The target is a lipid/polyisoprenoid-binding YceI-like domain-containing protein from Actinomycetes.

Target sequence: MSEDTFPRATPGTYRLDPIHSTVGISAMHKISRFRSGVAEFDATLEVDDSGEMTLNGSARAASIQVKNDEQYTHLQSPEFFDALRHPTVQFRSTSVTLADDETLVVIGDLTARGHTERVELRGRLLYVADDSHATERVGIDLETVIDRRRFGVTWNQRLPGGRYALSNEVTLTAEFELPKAKV

Starting minibinder, 91 residues: LSKAEQKEKLFKAKTAKRIMNVGTKNHKKWMKNPKKKKILEYNYEALKEVKEILKEAKQKLKEAGQKNPELEREIDEALEAMEKFFKLMDQ

The two are predicted to dock like this:
């Protein structure tokens, strides 16, 4: 079997292409899953000379794509994002591990609503080398499930029949395309 | 204000404007429902702080001679929206 030398991201800065990237949030609400995109976000992948990676990201809480006025306003209130005081959800990695099978594990600090909590995100990283049509780039997909109570978000509503309206588990997803920045 | 600070203030102004306009639009209806009234009251308290932050940002732009027409316009519109909302909440 030939030795498989898959190209890895070269040292440098890889900056988000917002047109080809998404950030999503979901949770169970009553009997269905609430899902929404986040319209304003950014991310940067730094690769140092040793190949060590650092991933940082941010998202604007008020850019959650919810059309219902009551739901939107409630999500921005202190019972949820408290977005007027804490407009930005931030992530800074402390460990980025890429396996030979392109499996990506990112550990880092997620800050939301003034609370910083360590989280683990899992997914994949794909590197595409520079060619005649496109600048070298990284594709990242990541997912994590968090407990919103860790961020002080404890609002709920007891429904008839004894169930709660909103899950404590919140799924965060990110799908990023990050072309390498020119020096 | 640095360029990063100007960008942050721009987002804060746009966010405040949207929340205030929604609150103003729904004030009468939501004040009749205790749960929805609480949403308005929570945002009212947070907006007092944001109002001062935006006023300070506008003053700092002026003192530094910095020109950012979009930020200035968005701050002005946010402050106007806050005045309308506060008037409704204070009556």
């Amino acid at each position: 079997m030939s030795e498989d030398t898959f190209p890895r991201a070269t040292p440098g800065t890889y900056r988000l292409d917002p047109i080809h990237s998404t950030v999503g949030i979901s949770a169970m609400h009553k009997i269905s899953r609430f899902r929404s995109g986040v319209a304003e976000f950014d991310a940067t992948l730094e690769v140092d000379d040793s190949g060590e990676m650092t991933l940082n990201g941010s998202a604007r809480a008020a850019s959650i794509q919810v059309k219902n006025d009551e739901q939107y306003t409630h999500l921005q209130s202190p019972e949820f994002f408290d977005a007027l005081r804490h407009p930005t959800v931030q992530f800074r990695s402390t460990s980025v591990t890429l396996a030979d099978d392109e499996t990506l594990v990112v550990i880092g600090d997620l800050t939301a609503r003034g609370h910083t909590e360590r989280v683990e995100l899992r997914g994949r990283l794909l590197y595409v080398a520079d060619d005649s049509h496109a600048t070298e780039r990284v594709g990242i997909d990541l997912e994590t499930v968090i407990d919103r109570r860790r961020f002080g978000v404890t609002w709920n509503q007891r429904l008839p029949g004894g169930r709660y309206a909103l899950s404590n588990e919140v799924t965060l997803t990110a799908e990023f395309e990050l072309p390498k920045a020119k020096v | 204000l640095s360029k990063a600070e100007q960008k942050e203030k721009l987002f804060k102004a746009k966010t405040a404007k949207r929340i205030m306009n929604v609150g103003t639009k729904n004030h009468k209806k939501w004040m009749k429902n205790p749960k929805k009234k609480k949403i308005l009251e929570y945002n009212y308290e947070a907006l007092k702080e944001v109002k001062e932050i935006l006023k300070e940002a506008k003053q700092k732009l002026k003192e530094a001679g910095q020109k950012n027409p979009e930020l200035e316009r968005e701050i002005d519109e946010a402050l106007e929206a806050m005045e309308k909302f506060f008037k409704l909440m204070d009556q």

All structures here are computed, as is every judgment that a swap helps, harms or preserves binding; nothing is measured.

Trial 1. In this binder, K35R does not appreciably alter predicted binding. Lys35, on the binder's second helix, only grazes the target's Gln157, and arginine does the same. The swap keeps a long, positively charged side chain and finds no new partner for it. The starting design remains the reference, the best design so far against which each swap is compared.

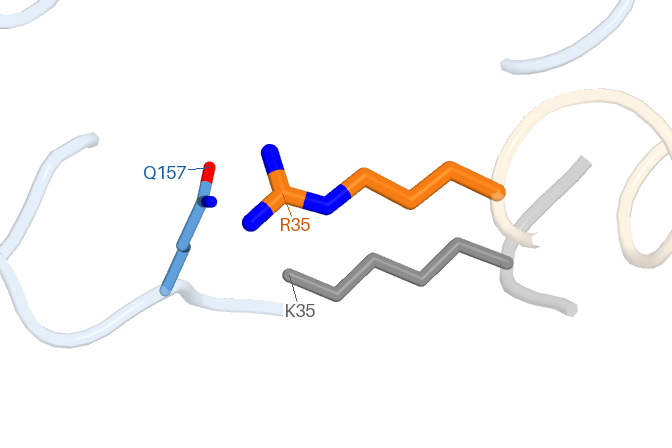
K35R beside target Gln157, with the old side chain in gray, the new one in orange and the target's residues in blue. Only one of the repeated predictions is pictured each time, with dashes for its possible hydrogen bonds; some don't hold up in repeat predictions, and the text doesn't count them.

Trial 2. Looking at F11N, the computed binding verdict is neutral. On the binder's first helix, Phe11 lies against the target's Glu40, Arg60, Ala62 and Pro87, whereas the smaller, polar asparagine keeps only Pro87. The contacts do not explain why losing so much packing costs so little. Phe11 stays.

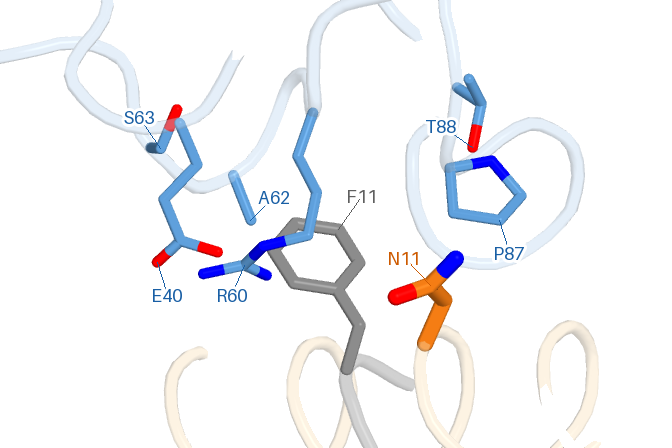
F11N with target Glu40, Arg60, Ala62 and Pro87.

Trial 3. K35Y is predicted to leave binding to the target essentially unchanged. Where lysine only brushes target Gln157, tyrosine rests against target His74 and hydrogen bonds to it. The new bond may do little more than replace those both groups would otherwise make with water. The swap is not kept.

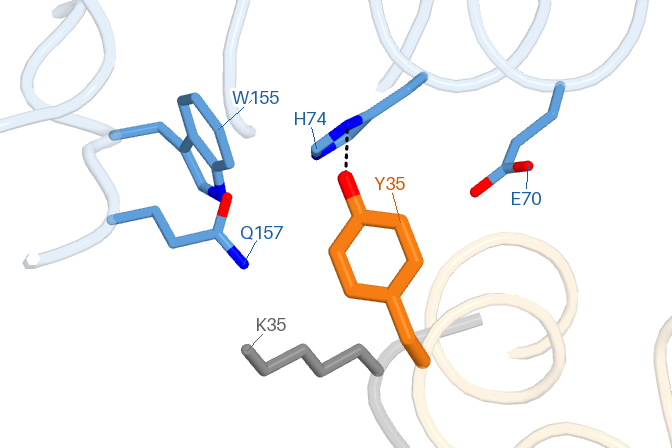
K35Y with target Glu70, His74, Trp155 and Gln157.

Trial 4. Scored I19K. Verdict: a large predicted loss. Ile19, on the first helix, packs against the target's Gln76 and Leu84. With lysine there, the binder cannot be placed reliably on the target, so there are no new contacts to read. A likely cause is that isoleucine offers Leu84 a compact nonpolar partner, while lysine brings a charge that is costly to take out of water. The reference keeps Ile19.

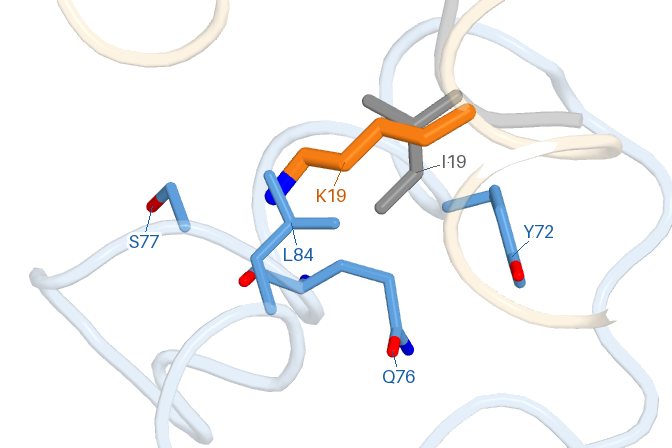
I19K with target Tyr72, Gln76, Ser77 and Leu84.

Trial 5. The binder is altered by W30Q, and its modelled grip on the target stays about as it was. Trp30, on the first helix, covers the target's Asp69, Glu70 and Thr73; glutamine makes no lasting contact. The salt bridge from binder Lys25 to Asp69 also goes. Meanwhile, binder Val22 and Asn43 gain packing against target Thr73 and Ser77, respectively, which may offset the losses. Trp30 is retained.

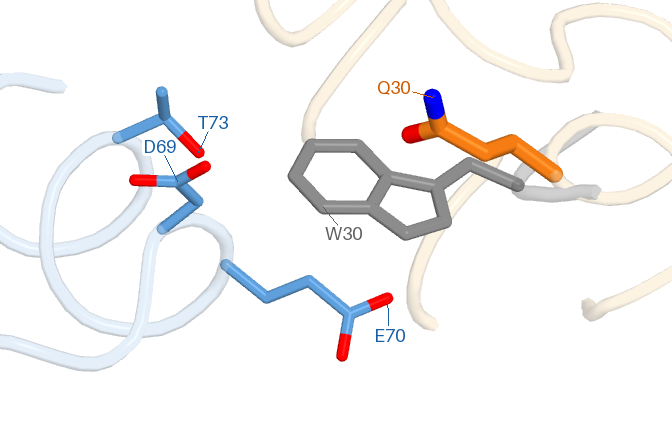
W30Q with target Asp69, Glu70 and Thr73.

Trial 6. In this binder, I19Y reduces predicted binding. Tyrosine meets the target at Thr73, giving up isoleucine's contacts with Gln76 and Leu84. The long ring with its polar tip probably fits poorly where the shorter, branched side chain sits, suggesting that shape matters here as well as nonpolar surface. The swap is dropped.

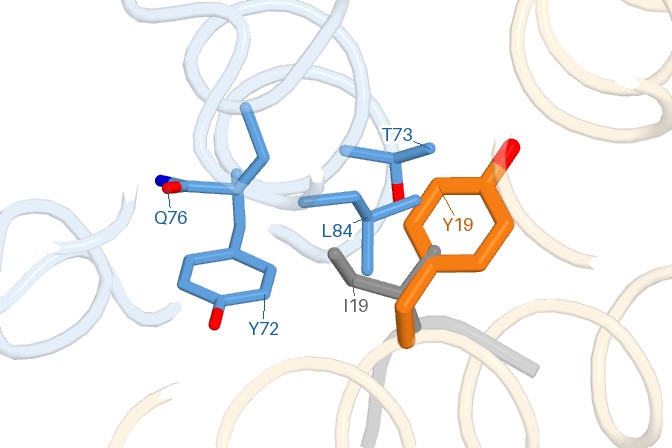
I19Y with target Tyr72, Thr73, Gln76 and Leu84.

Trial 7. For N43L, the computed binding verdict is neutral. Asn43, on the second helix, is just within reach of the target's Thr73, Ser77 and Leu84. Leucine, similar in size but nonpolar, settles more closely against Thr73 and Ser77. Both carry hydroxyl groups, so covering them may bring little hydrophobic reward. Asn43 stays.

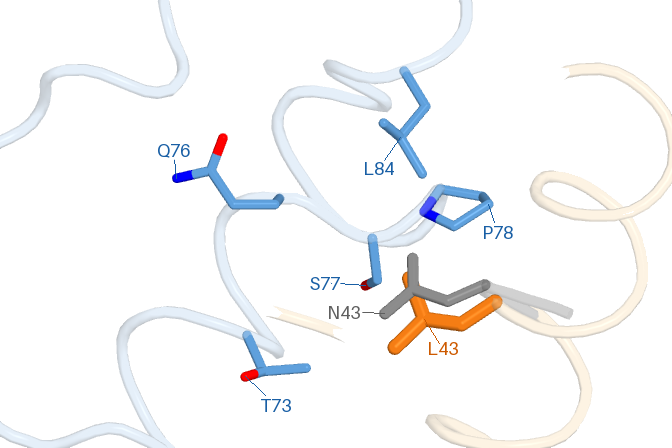
N43L with target Thr73, Ser77 and Leu84.

Trial 8. I19Q is predicted to weaken binding to the target. Isoleucine's packing against target Gln76 and Leu84 gives way to a complex too uncertain to interpret. Glutamine is uncharged, so charge alone cannot account for the losses at this position. Taken with lysine and tyrosine, it points to a need for a compact, nonpolar side chain. The reference is unchanged.

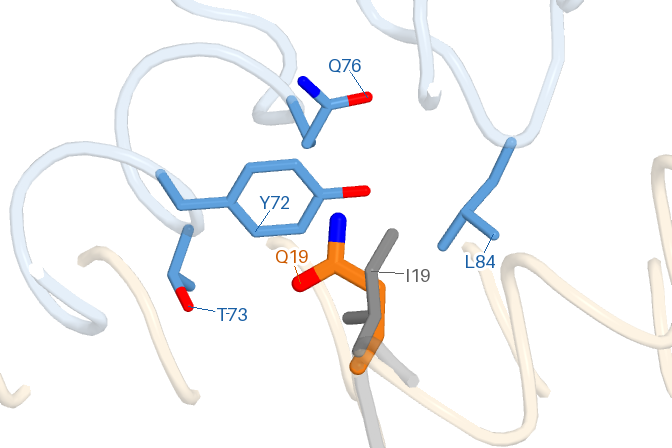
I19Q with target Tyr72, Thr73, Gln76 and Leu84.

Trial 9. Scored E8Y. Verdict: a predicted loss. Glu8, early in the first helix, makes only glancing contact with the target's Pro87, while tyrosine packs against it. Aromatic rings often pair well with proline, so this contact does not explain the decline. Glu8 is retained.

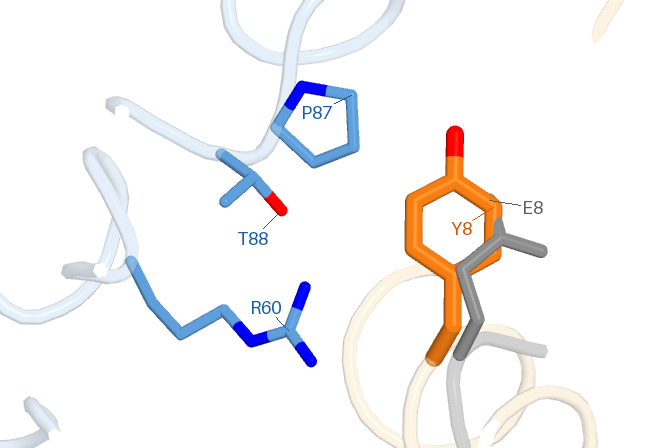
E8Y with target Arg60, Pro87 and Thr88.

Trial 10. The binder is altered by K12E, which keeps its modelled grip much the same. Lys12, on the first helix, donates a hydrogen bond to the backbone of target Leu84. A charged glutamate side chain cannot act as a donor, and it finds no stable partner on the target. Neither the lysine's bond nor its positive charge appears essential. The swap is not carried forward.

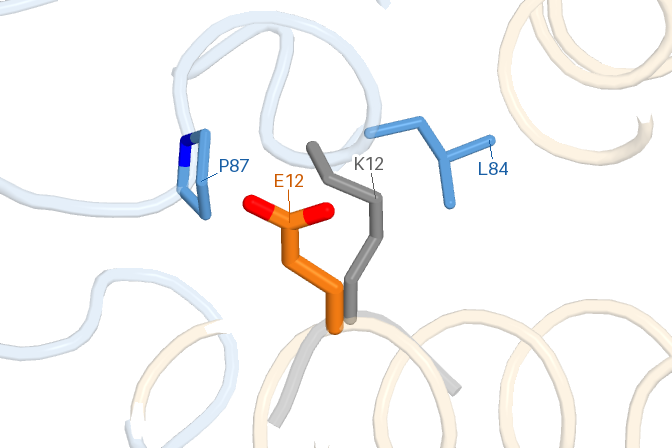
K12E with target Leu84 and Pro87.

Trial 11. In this binder, K12Q boosts predicted binding. Glutamine, like lysine, hydrogen bonds to the backbone of target Leu84, so the contacts alone do not separate them. One reading is that a neutral amide makes the bond without the cost of partly burying a charge. That would also fit glutamate, which loses the bond and brings no gain. The K12Q design becomes the reference.

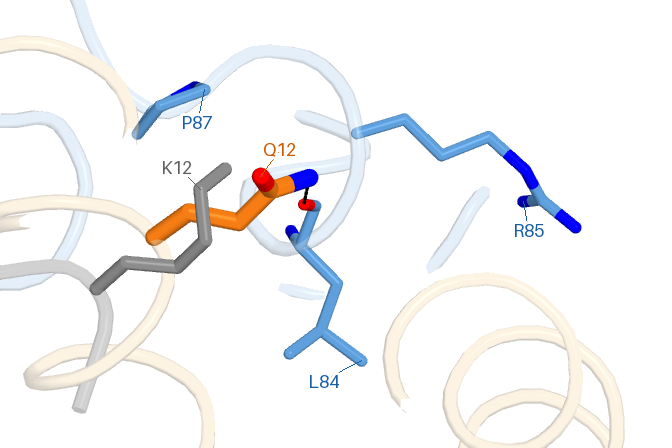
K12Q with target Leu84, Arg85 and Pro87.

Trial 12. Looking at R18Q, the computed binding verdict is strongly favorable. In the reference, Arg18 on the first helix leans on target Tyr72 and hydrogen bonds to it and to the backbone of target Ala62. It also puts a positive charge close to the target's Arg60.

Glutamine gives up the Ala62 bond, keeps both interactions with Tyr72 and forms a hydrogen bond to Arg60. Turning a repulsive neighbor into a partner probably accounts for the size of the gain. The reference now carries K12Q/R18Q.

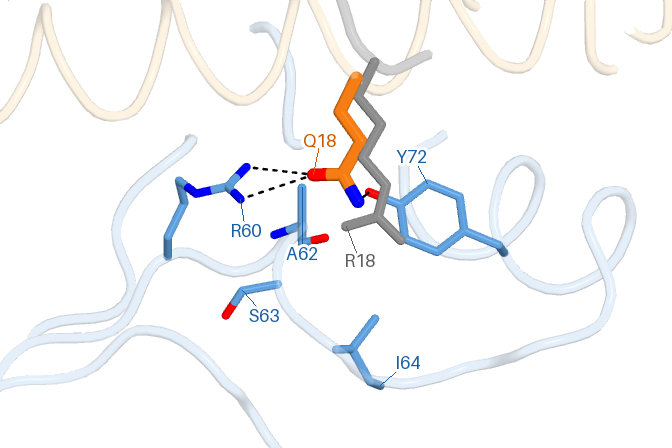
R18Q with target Arg60, Ala62 and Tyr72.

Trial 13. I19P is predicted to weaken binding to the target severely. Isoleucine's packing against target Gln76 and Leu84 shrinks to faint contact with Thr73 and Leu84. Binder Phe11 loses target Ala59 and Thr88, and binder Lys14 loses its salt bridge to target Glu40. New contacts from binder Gln18, Asn43 and Glu49 to target Thr73, Ser77 and Arg85, respectively, do not make up for this.

Proline lacks the backbone NH that a helix uses for hydrogen bonding, so it may distort the first helix as well as underfill the site. Ile19 stays.

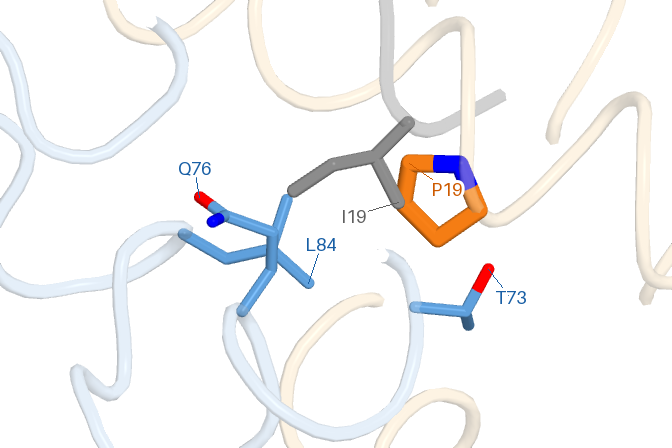
I19P with target Thr73, Gln76 and Leu84.

Trial 14. Scored K36M. Verdict: a predicted gain. Lys36, on the second helix, lies along the target's Glu70 and forms a salt bridge with it. Methionine gives up the bridge but packs against both Glu70 and target Thr73. Salt bridges exposed to water are often worth little, and a flexible nonpolar chain may cover this patch better.

The rest of the interface shifts too. Binder Lys35 and Ile39 gain packing against target His74 and Ser77, respectively, and binder Tyr42 gains a hydrogen bond to target Asp82. Binder Glu8 and Phe11 lose their packing with target Pro87, and binder Gln12 loses its bond to the target's Leu84 backbone. The benefit may therefore be partly indirect. The reference becomes K12Q/R18Q/K36M.

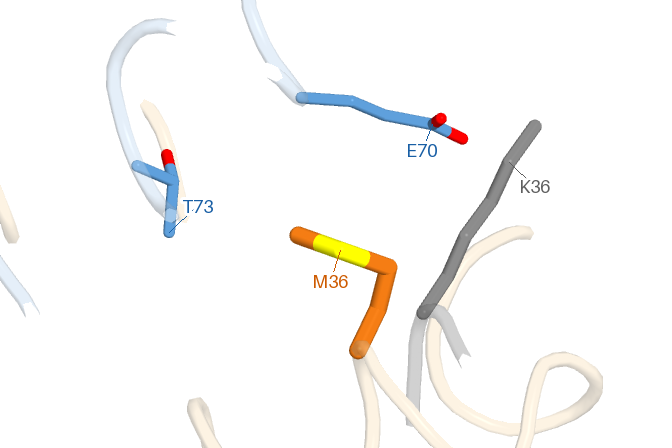
K36M with target Glu70 and Thr73.

Trial 15. The binder is altered by N43I, and its modelled grip is about the same. In this reference, Asn43 packs against target Leu84; isoleucine meets target Ser77 instead. Binder Phe11 regains target Pro87, and binder Gln12 and Gln18 bond to the target backbone at Leu84 and Ala62, respectively. In exchange, binder Lys7 loses its links to target Asp42 and Ser58, and binder Glu8 its hydrogen bond to target Thr88. These changes seem to cancel. As with leucine, a nonpolar residue here brings no clear advantage, and Asn43 stays.

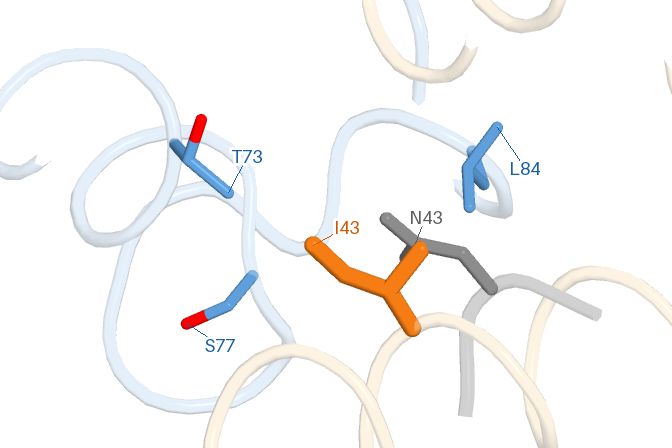
N43I with target Thr73, Ser77 and Leu84.

The best design of the series is K12Q/R18Q/K36M. It ranks far above the start in predicted binding, and its interface is modelled with confidence.

Final sequence: LSKAEQKEKLFQAKTAKQIMNVGTKNHKKWMKNPKMKKILEYNYEALKEVKEILKEAKQKLKEAGQKNPELEREIDEALEAMEKFFKLMDQ

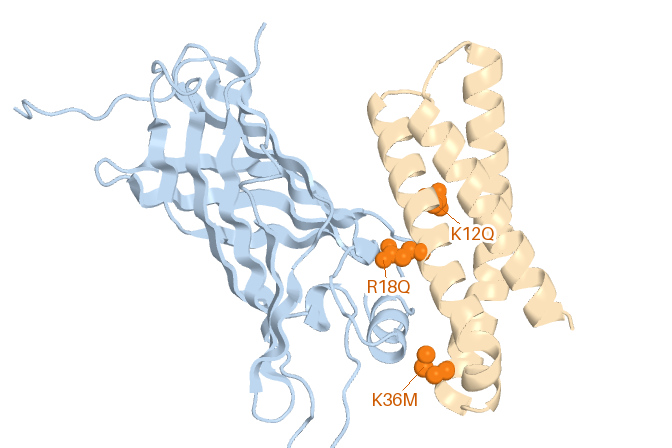
The whole final complex, with the target in pale blue, the binder in pale orange and the side chains changed by K12Q/R18Q/K36M as orange spheres.

Against this target, the predictions favor two binder helices laid over the target's Asp69 to Gln76 helix and the loop that follows it. Binder position 19 is the most sensitive one tested: isoleucine, packed against target Gln76 and Leu84, outranks lysine, glutamine, tyrosine and proline. Binder Asn43, Ala46 and Leu47 complete the cover of Leu84.

Around this core, the predictions favor uncharged side chains at three binder positions. Position 18 gains most, from a glutamine that hydrogen bonds to target Arg60 and Tyr72. Position 12 also prefers glutamine, which in the final model rests against target Pro87, and position 36 prefers methionine across target Glu70 and Thr73. The final model has salt bridges from binder Lys7, Lys14, Lys25 and Glu49 to target Asp42, Glu40, Asp69 and Arg85, respectively, and hydrogen bonds from binder Tyr42 to target Asp82 and Arg85, though no swap tests these directly.

Binder positions 11, 30, 35 and 43 tolerate the swaps tried, even when contacts appear or vanish, so added contact alone is a poor guide. The predictions argue against a positive charge at position 18 beside the target's Arg60, against tyrosine at position 8, and against a charged, polar, bulky or helix-breaking replacement for Ile19.